# Side-chain choices in a minibinder against an LprI-like protein

The target is a lysozyme inhibitor LprI-like N-terminal domain-containing protein from Herbaspirillum: MFEVMKKFSILLLFSVCATSFAQEKAHPIDIWLQRAIEKDSSTVGMREATNQARQMWDKELNKSYLHLMSRLPAAQQEVLRASQRAWIKFRDADGEVISRIVAAQQGTIFQLTATSYWMELTKARALQLDGYDRSFEGE

The starting design is a 65-residue minibinder: MDVKNLSLLQVFKGILFLYDVRRKAAEAAAIGIESLSEEQREKLAKEIKKYKEVKEILKEYFRLN

Computed backbone of the complex, before any changes:
């Protein structure tokens, strides 16, 4: 049972999908996170750094959303706004699954896994919105 | 390196790496690999190979711990 729970948590983690392809260079937030977890590799330290990275990605997400909105005509703004509201509902609902299943398990790695999932969900959306915005510039 | 005794930092870096490659691979599949340059395809193939290796290491780590 204990081993099955560990494997289940890893499988859940691996099911998370990212939505942006085009990034070739390490992003400044990813670099910052790598340095922060190397500097403080305790469970608390890595959880705190990962949550800070999530907040940085949230700011990037907002910046990309607002920039994209500023370029769109009103009808397309409404489509994007509806998409963003739907994503927020998904984020919160899926976050409840991870909190109630992953973070409920015994062990420090499961707390890190839950925190990293929250960060990765935010990062994926930020990169997706940036990708939409970039499509207007190159295409 | 003894897989059983990987540090928590090494395990967490592995997990973050797996997320990153999975995201890149999913996007490449969505746009079609023919849209990638040869350089991009080679880099992705190397990352997928490393992804598989890291995944096996982490699976063994959790089996032993």
């Amino acid at each position: 049972m204990f081993e099955v729970m560990k494997k289940f948590s890893i499988l859940l983690l691996f099911s998370v999908c990212a939505t942006s392809f085009a990034q070739e260079k390490a992003h400044p937030i990813d670099i910052w996170l790598q340095r922060a977890i190397e500097k403080d590799s305790s469970t608390v330290g890595m959880r705190e750094a990962t949550n800070q990275a999530r907040q940085m990605w949230d700011k990037e997400l907002n910046k990309s959303y607002l920039h994209l909105m500023s370029r769109l005509p009103a009808a397309q703004q409404e489509v994007l706004r509806a998409s963003q509201r739907a994503w927020i509902k998904f984020r919160d609902a899926d976050g409840e699954v991870i909190s109630r299943i992953v973070a409920a398990q015994q062990g420090t790695i499961f707390q890190l896994t839950a925190t990293s999932y929250w960060m990765e969900l935010t990062k994926a959306r930020a990169l997706q919105l940036d990708g939409y915005d970039r499509s207007f510039e190159g295409e | 390196m003894d897989v059983k005794n990987l540090s928590l930092l090494q395990v967490f870096k592995g997990i973050l790496f797996l997320y990153d490659v999975r995201r890149k691979a999913a996007e490449a599949a969505a746009i079609g690999i023919e849209s990638l340059s040869e350089e991009q395809r080679e880099k992705l193939a190397k990352e997928i190979k490393k992804y598989k290796e890291v995944k096996e290491i982490l699976k063994e780590y959790f089996r032993l711990n």

The site is largely helical. On the binder's first helix, Leu8, Leu9 and Phe12 cover a hydrophobic patch around target Ile37, Met46 and Leu112. Further along, this helix meets a polar stretch containing target Ser116, Glu120 and Lys123.

All structures and binding outcomes here come from computation, not measurement. Each step is compared with the current lead, initially the starting design. Residues belong to the binder unless marked as the target's.

## 1. L9K/K55F

The predicted effect of L9K/K55F on binding is negative. In the current lead, Leu9 rests against target Ile37, Ser41 and Met46, and second-helix Lys55 against target Phe14. The variant cannot be placed reliably. A charge may suit the hydrophobic patch poorly, though either replacement could be responsible.

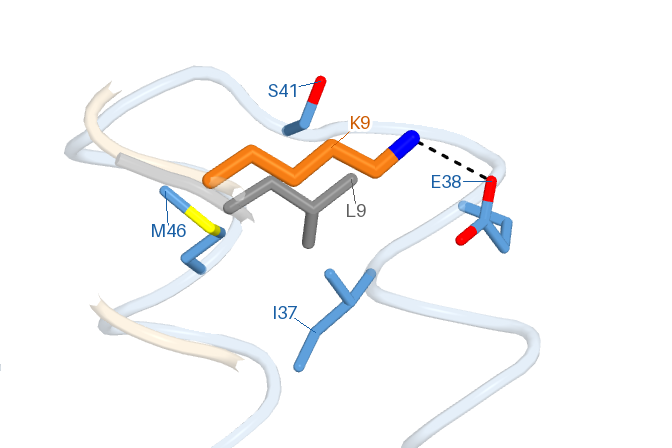
L9K beside target Ile37 and Met46, with the old side chain gray, the new orange and target residues blue. The close-ups each come from a single predicted structure, whose polar contacts are dashed; a bond that most other predictions lack is treated as absent in the text.

## 2. L8R/F12T/K24Q/E27Y

Following L8R/F12T/K24Q/E27Y, predicted binding is sharply reduced, and no convincing complex emerges. Phe12 ordinarily nestles among target Ile37, Met46, Thr50, Leu112 and Ser116, a space threonine probably underfills. Leu8's neighboring contacts and Glu27's hydrogen bonds to the target backbone are also at stake, while Lys24 only grazes the surface.

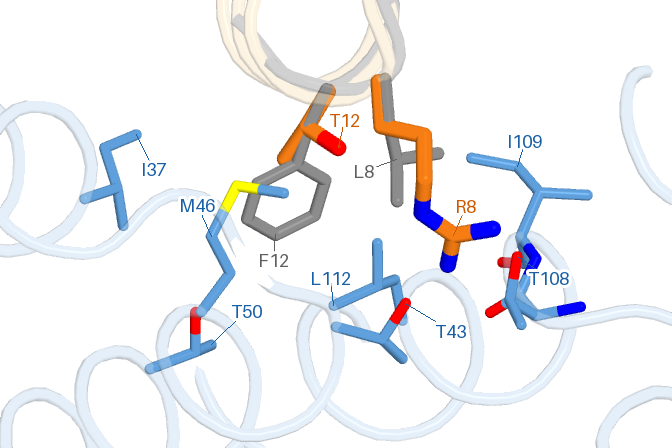
L8R/F12T beside target Ile37, Met46 and Leu112.

## 3. R23N/E27H

The R23N/E27H variant's engagement with the target likely remains steady. Both original side chains hydrogen-bond to the backbone around target Ser20. In a shifted pose, Asn23 bonds to target Glu120 and His27 has no lasting partner, so the backbone bonds appear replaceable. The current lead stays.

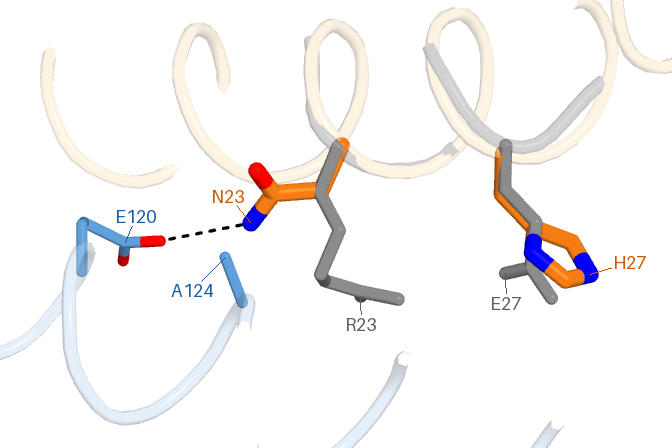
R23N/E27H with target Glu120 and Ala124.

## 4. E47D/K55R

Predicted affinity after E47D/K55R is about unchanged, and neither is kept. On the second helix, position 47 has no steady contact either way, while Arg55 loses lysine's contact with target Phe14. Arg22 also leaves that residue as the binder moves, suggesting it is a dispensable partner.

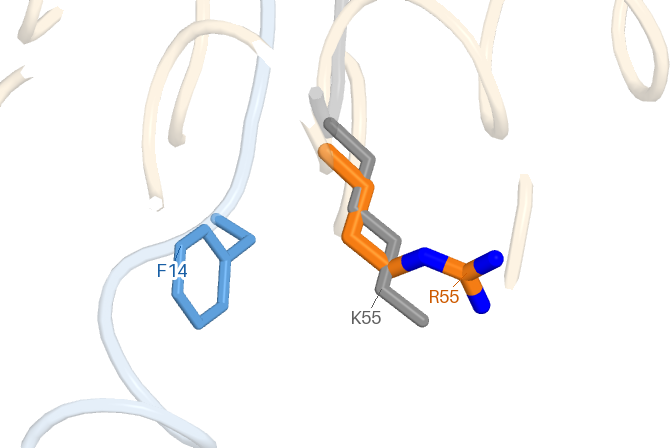
K55R with target Phe14.

## 5. F12R/L16M

F12R/L16M is predicted to be highly unfavorable for binding, leaving no dependable pose. Leu16 only brushes the target, whereas Phe12 sits in the hydrophobic patch. Exchanging that nonpolar ring for a charged group is the likelier cause.

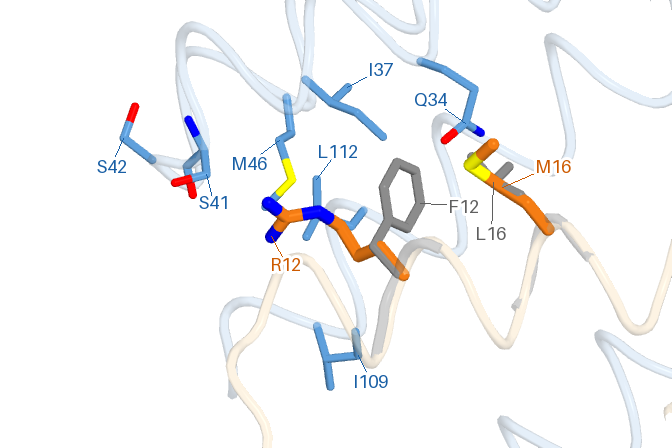
F12R/L16M beside target Ile37, Met46 and Leu112.

## 6. L16M/Y19L/E34S/K43Q

After L16M/Y19L/E34S/K43Q, expected affinity is about the same, so the current lead stands. Tyr19 contacts target Leu13, Val16 and Glu120; Leu19 settles against target Ser116, Tyr117 and Glu120. Gln43 loses lysine's bond to the backbone of target Glu24, and loop position 34 stays free. Met16 makes only light contact, and its tolerance here further implicates F12R in step 5.

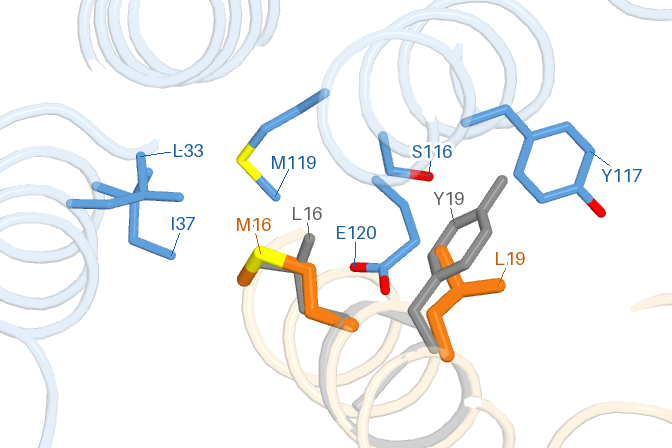
Y19L/L16M with target Ile37, Ser116, Tyr117 and Glu120.

## 7. D20L/K55H

The computed effect of D20L/K55H on binding is negative, and the pose is uncertain. Leucine cannot reproduce Asp20's salt bridge to target Lys123. Since position 55 gives up its contact harmlessly in step 4, the missing bridge is the more plausible explanation.

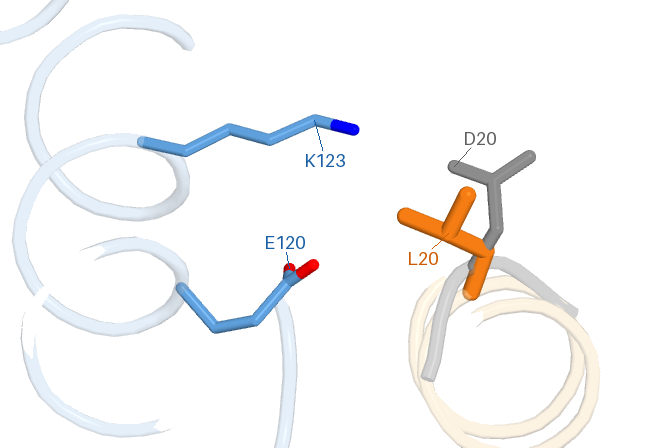
D20L beside target Glu120 and Lys123.

## 8. Y19F/K24M/I31Y/N65W

Following Y19F/K24M/I31Y/N65W, modelled binding is essentially unaltered, and none is retained. The binder shifts, placing Phe19 against target Tyr117 and Glu120, and Met24 against target Thr19 and Phe21. Positions 31 and 65 release target Phe21 and Lys6, respectively. Gains and losses may cancel.

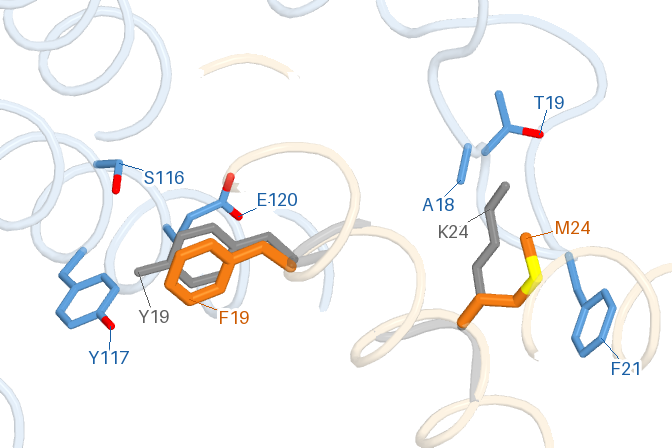
Y19F/K24M with target Thr19, Phe21, Tyr117 and Glu120.

## 9. L16S/R23W

The L16S/R23W variant's engagement with the target likely fades, and its placement is unresolved. Serine removes nonpolar bulk near target Ile37. Rigid tryptophan may also fit poorly where flexible Arg23 reaches target Ala18 and Leu127, but the effects cannot be separated.

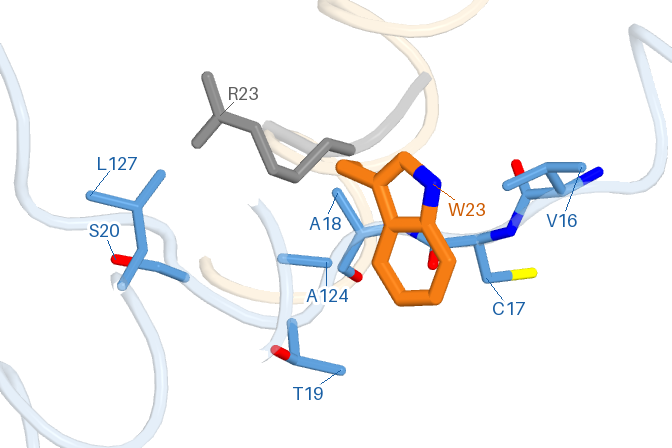
R23W beside target Ala18, Ser20 and Leu127.

## 10. Y19V/R23Y

Computed affinity after Y19V/R23Y is roughly unchanged, and the current lead remains. Val19 meets target Tyr117 and Glu120, while Tyr23 trades arginine's contacts for target Glu120 and Leu121. As with leucine and phenylalanine, nonpolar contact between position 19 and target Tyr117 comes without a net gain.

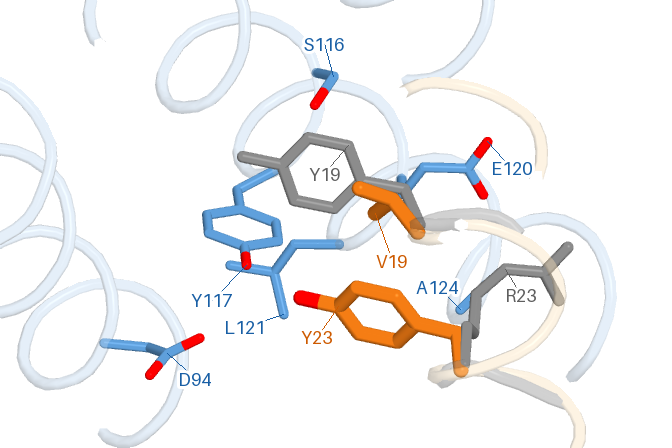
Y19V/R23Y with target Tyr117, Glu120 and Leu121.

## 11. F12M/K13H/Y19F/R23A

F12M/K13H/Y19F/R23A is expected to be very unfavorable for binding, with no trustworthy pose. Methionine lacks Phe12's broad ring, and mostly neutral histidine is unlikely to preserve Lys13's salt bridge to target Glu38. These are the stronger suspects, since positions 19 and 23 tolerate some earlier replacements.

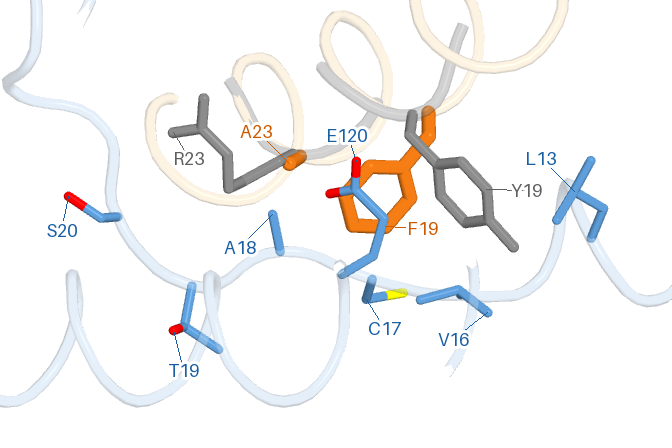
Y19F/R23A with target Leu13, Ala18 and Glu120.

## 12. I15S/N65E

After I15S/N65E, predicted affinity is much lower and the complex is poorly defined. Ile15 lies against target Leu13 and Ile109, which small, polar serine would cover poorly. Terminal Asn65 bonds to target Lys6 through its own backbone, so its side chain probably matters less.

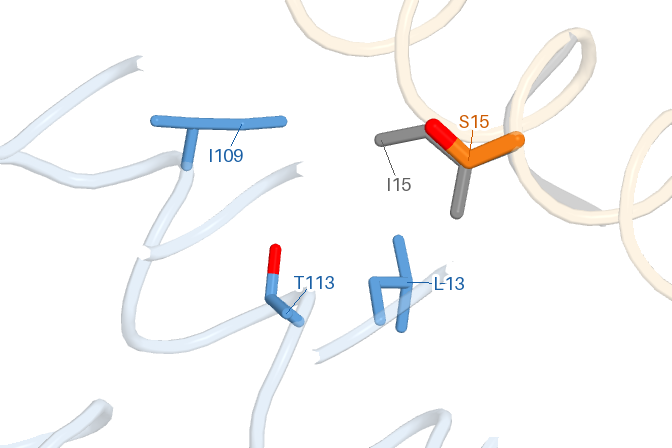
I15S beside target Leu13, Ile109 and Thr113.

## 13. L18V/Y19Q

The predicted effect of L18V/Y19Q on binding is strongly positive, and this variant becomes the current lead. Val18 gives up leucine's contact with target Phe14. Gln19 leaves target Leu13 and Val16, lies against target Ser116, Tyr117 and Glu120, and hydrogen-bonds to the serine. In the shifted pose, Arg23 gains a salt bridge to target Glu120, and Phe62 reaches target Phe110.

Glutamine's amide offers a bond that leucine, phenylalanine and valine cannot make here. That may explain the gain, although L18V could contribute.

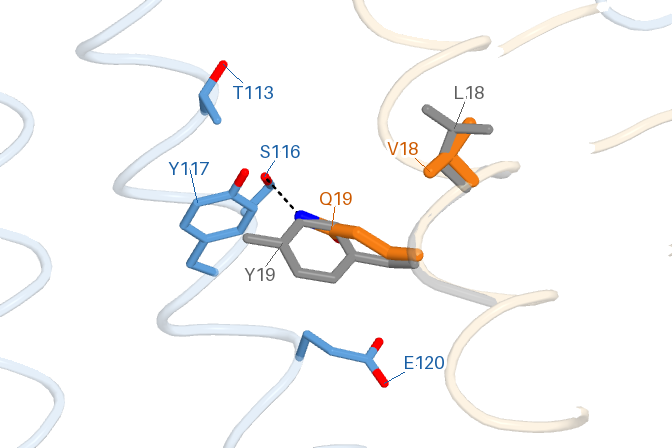
Y19Q/L18V with target Ser116, Tyr117 and Glu120.

## 14. Q10W/K13L/K50L/F62W

Following Q10W/K13L/K50L/F62W, computed binding is greatly reduced. Leu13 touches target Gln34 and Ile37 but forfeits the salt bridge to target Glu38, and Leu8 and Ile15 slip off target Ile109. Trp10 gains contact with target Phe14, Trp62 keeps phenylalanine's partners, and position 50 remains free. The added nonpolar contact apparently fails to repay the losses.

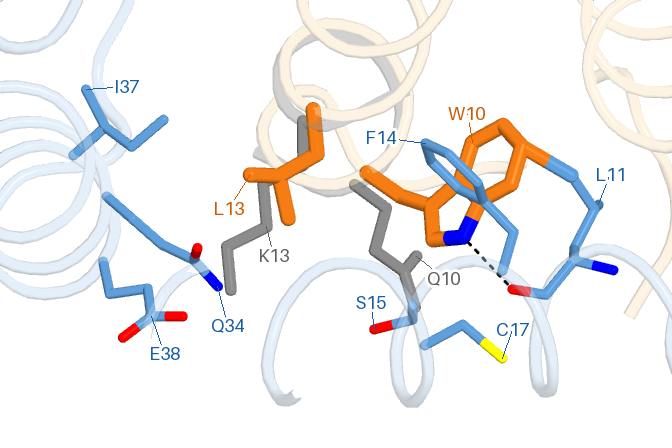
K13L/Q10W with target Phe14, Gln34, Ile37 and Glu38.

## 15. I15H/F62M

The I15H/F62M variant's engagement likely holds steady, and it is not adopted. His15 exchanges target Ile109 for target Thr113 and Tyr117, and hydrogen-bonds to target Ser116. Met62 still covers target Ile109 and Phe110. Position 15 thus seems to accept a polar side chain large enough to find partners.

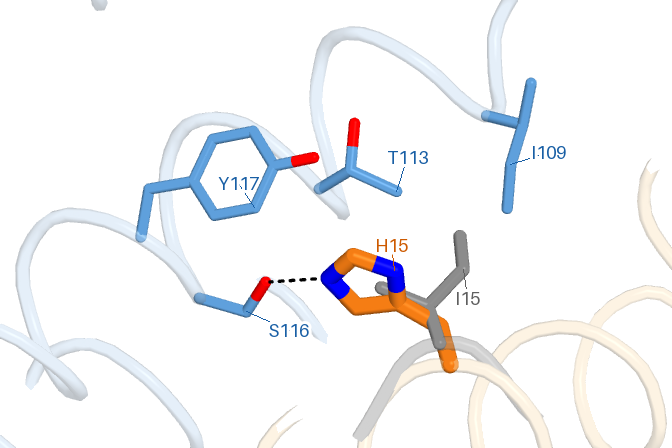
I15H beside target Ile109, Thr113, Ser116 and Tyr117.

## 16. L8I/F12L/L16K/D20E

Expected affinity after L8I/F12L/L16K/D20E is heavily reduced, with no reliable placement. Ile8 and Leu12 reshape the surface facing target Met46 and Leu112, Lys16 adds charge near target Ile37, and Glu20 lengthens the partner of target Lys123. No single cause is isolated, but hydrophobicity alone may be insufficient at position 12.

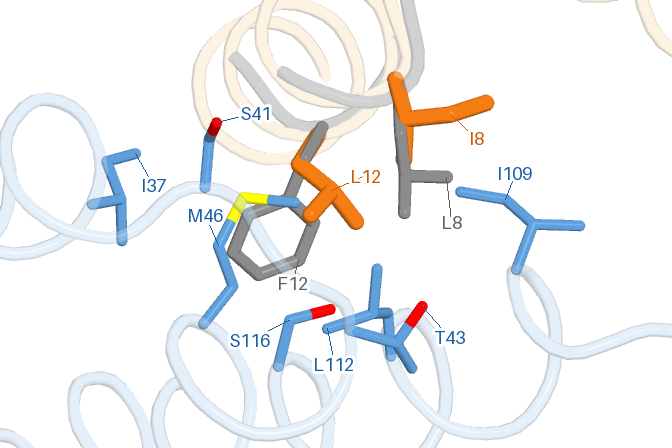
L8I/F12L beside target Ile37, Met46 and Leu112.

## 17. M1A/Q19L/R23Y/F62V

M1A/Q19L/R23Y/F62V is modelled as strongly unfavorable for binding, and no clear pose results. Leu19 cannot make glutamine's bond to target Ser116, nor Tyr23 the salt bridge to target Glu120. Both appear in neutral variants of the starting design, which has neither interaction to lose. Val62 may also fall short of target Phe110, while Met1 has no steady contact at stake.

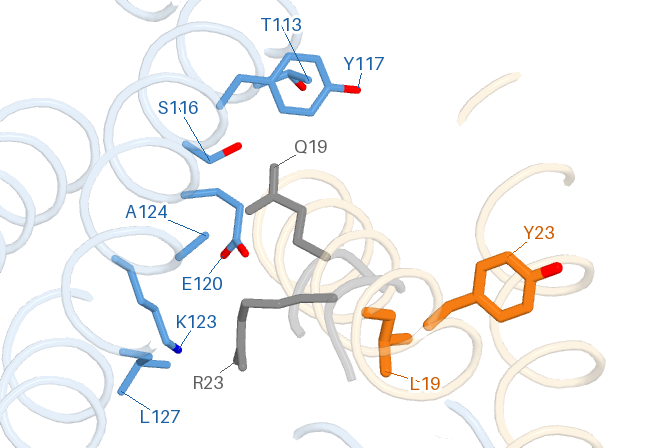
Q19L/R23Y with target Ser116, Glu120 and Ala124.

## 18. L8E/F17L/E27T/E47Q

After L8E/F17L/E27T/E47Q, predicted affinity is higher, and all four enter the current lead. Glu8 keeps leucine's contacts with target Thr43, Met46 and Leu112, loses target Ile109, and adds hydrogen bonds to target Thr43 and Thr108. Glutamate plausibly suits this rim of the patch because its carbon chain packs while its carboxylate accepts hydrogen bonds.

Position 17 moves from target Phe21 to target Cys17, and positions 27 and 47 have no steady partners before or after. L8E is the likeliest contributor, though it is not tested alone.

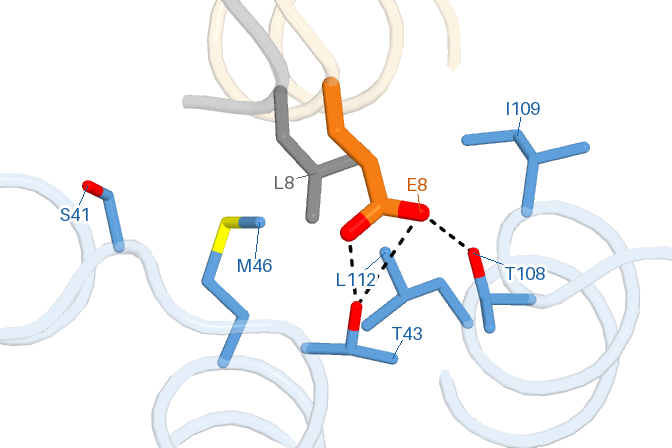
L8E beside target Thr43, Met46, Thr108 and Leu112.

## 19. L16R/D20E/R23P/L36M

The predicted effect of L16R/D20E/R23P/L36M on binding is severely negative, leaving the pose undetermined. Proline removes Arg23's salt bridge to target Glu120 and probably disrupts the first helix. Arg16 brings charge near target Leu33 and Ile37, and Glu20 may misalign the bridge to target Lys123. Loop residue Leu36 has no persistent contact to lose.

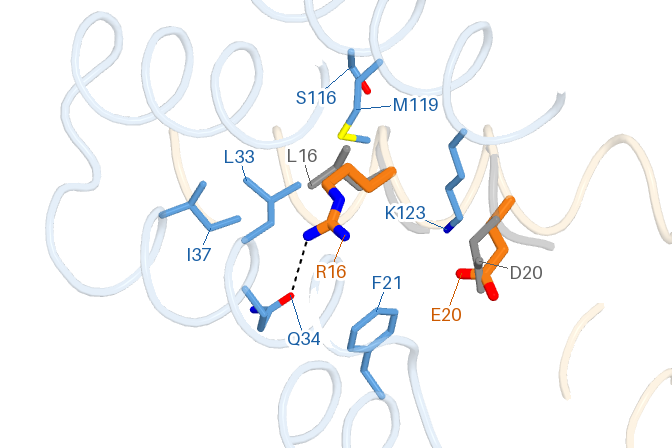
L16R/D20E with target Leu33, Ile37 and Lys123.

## What this target wants from a binder

The best design carries L8E/F17L/L18V/Y19Q/E27T/E47Q and is predicted to bind far better than the start: MDVKNLSELQVFKGILLVQDVRRKAATAAAIGIESLSEEQREKLAKQIKKYKEVKEILKEYFRLN

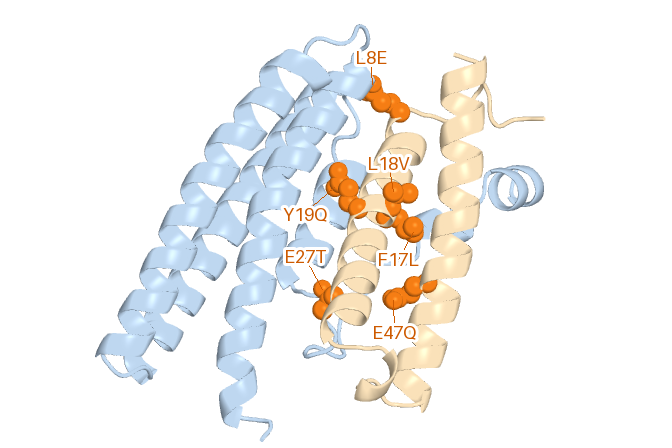
The final complex, with the target pale blue, the binder pale orange and side chains that differ from the start as orange spheres.

The predictions favor an interface carried mainly by the first helix. Aromatic Phe12 and aliphatic Leu9 cover the patch around target Ile37 and Met46. Val11, Ile15 and second-helix Phe62 meet target Ile109, with histidine at 15 and methionine at 62 tolerated together.

Around this core, they favor matched polar groups: Glu8 for target Thr43 and Thr108, Gln19 for target Ser116, and salt bridges from Lys13, Asp20 and Arg23 to target Glu38, Lys123 and Glu120, respectively.

Because replacements come in groups, the cautions are inferences. The predictions argue against replacing Phe12, placing positive charge at 9 or 16, shrinking 15 or 16 to serine, removing the charges at 13 and 20, or putting proline within the binding helix.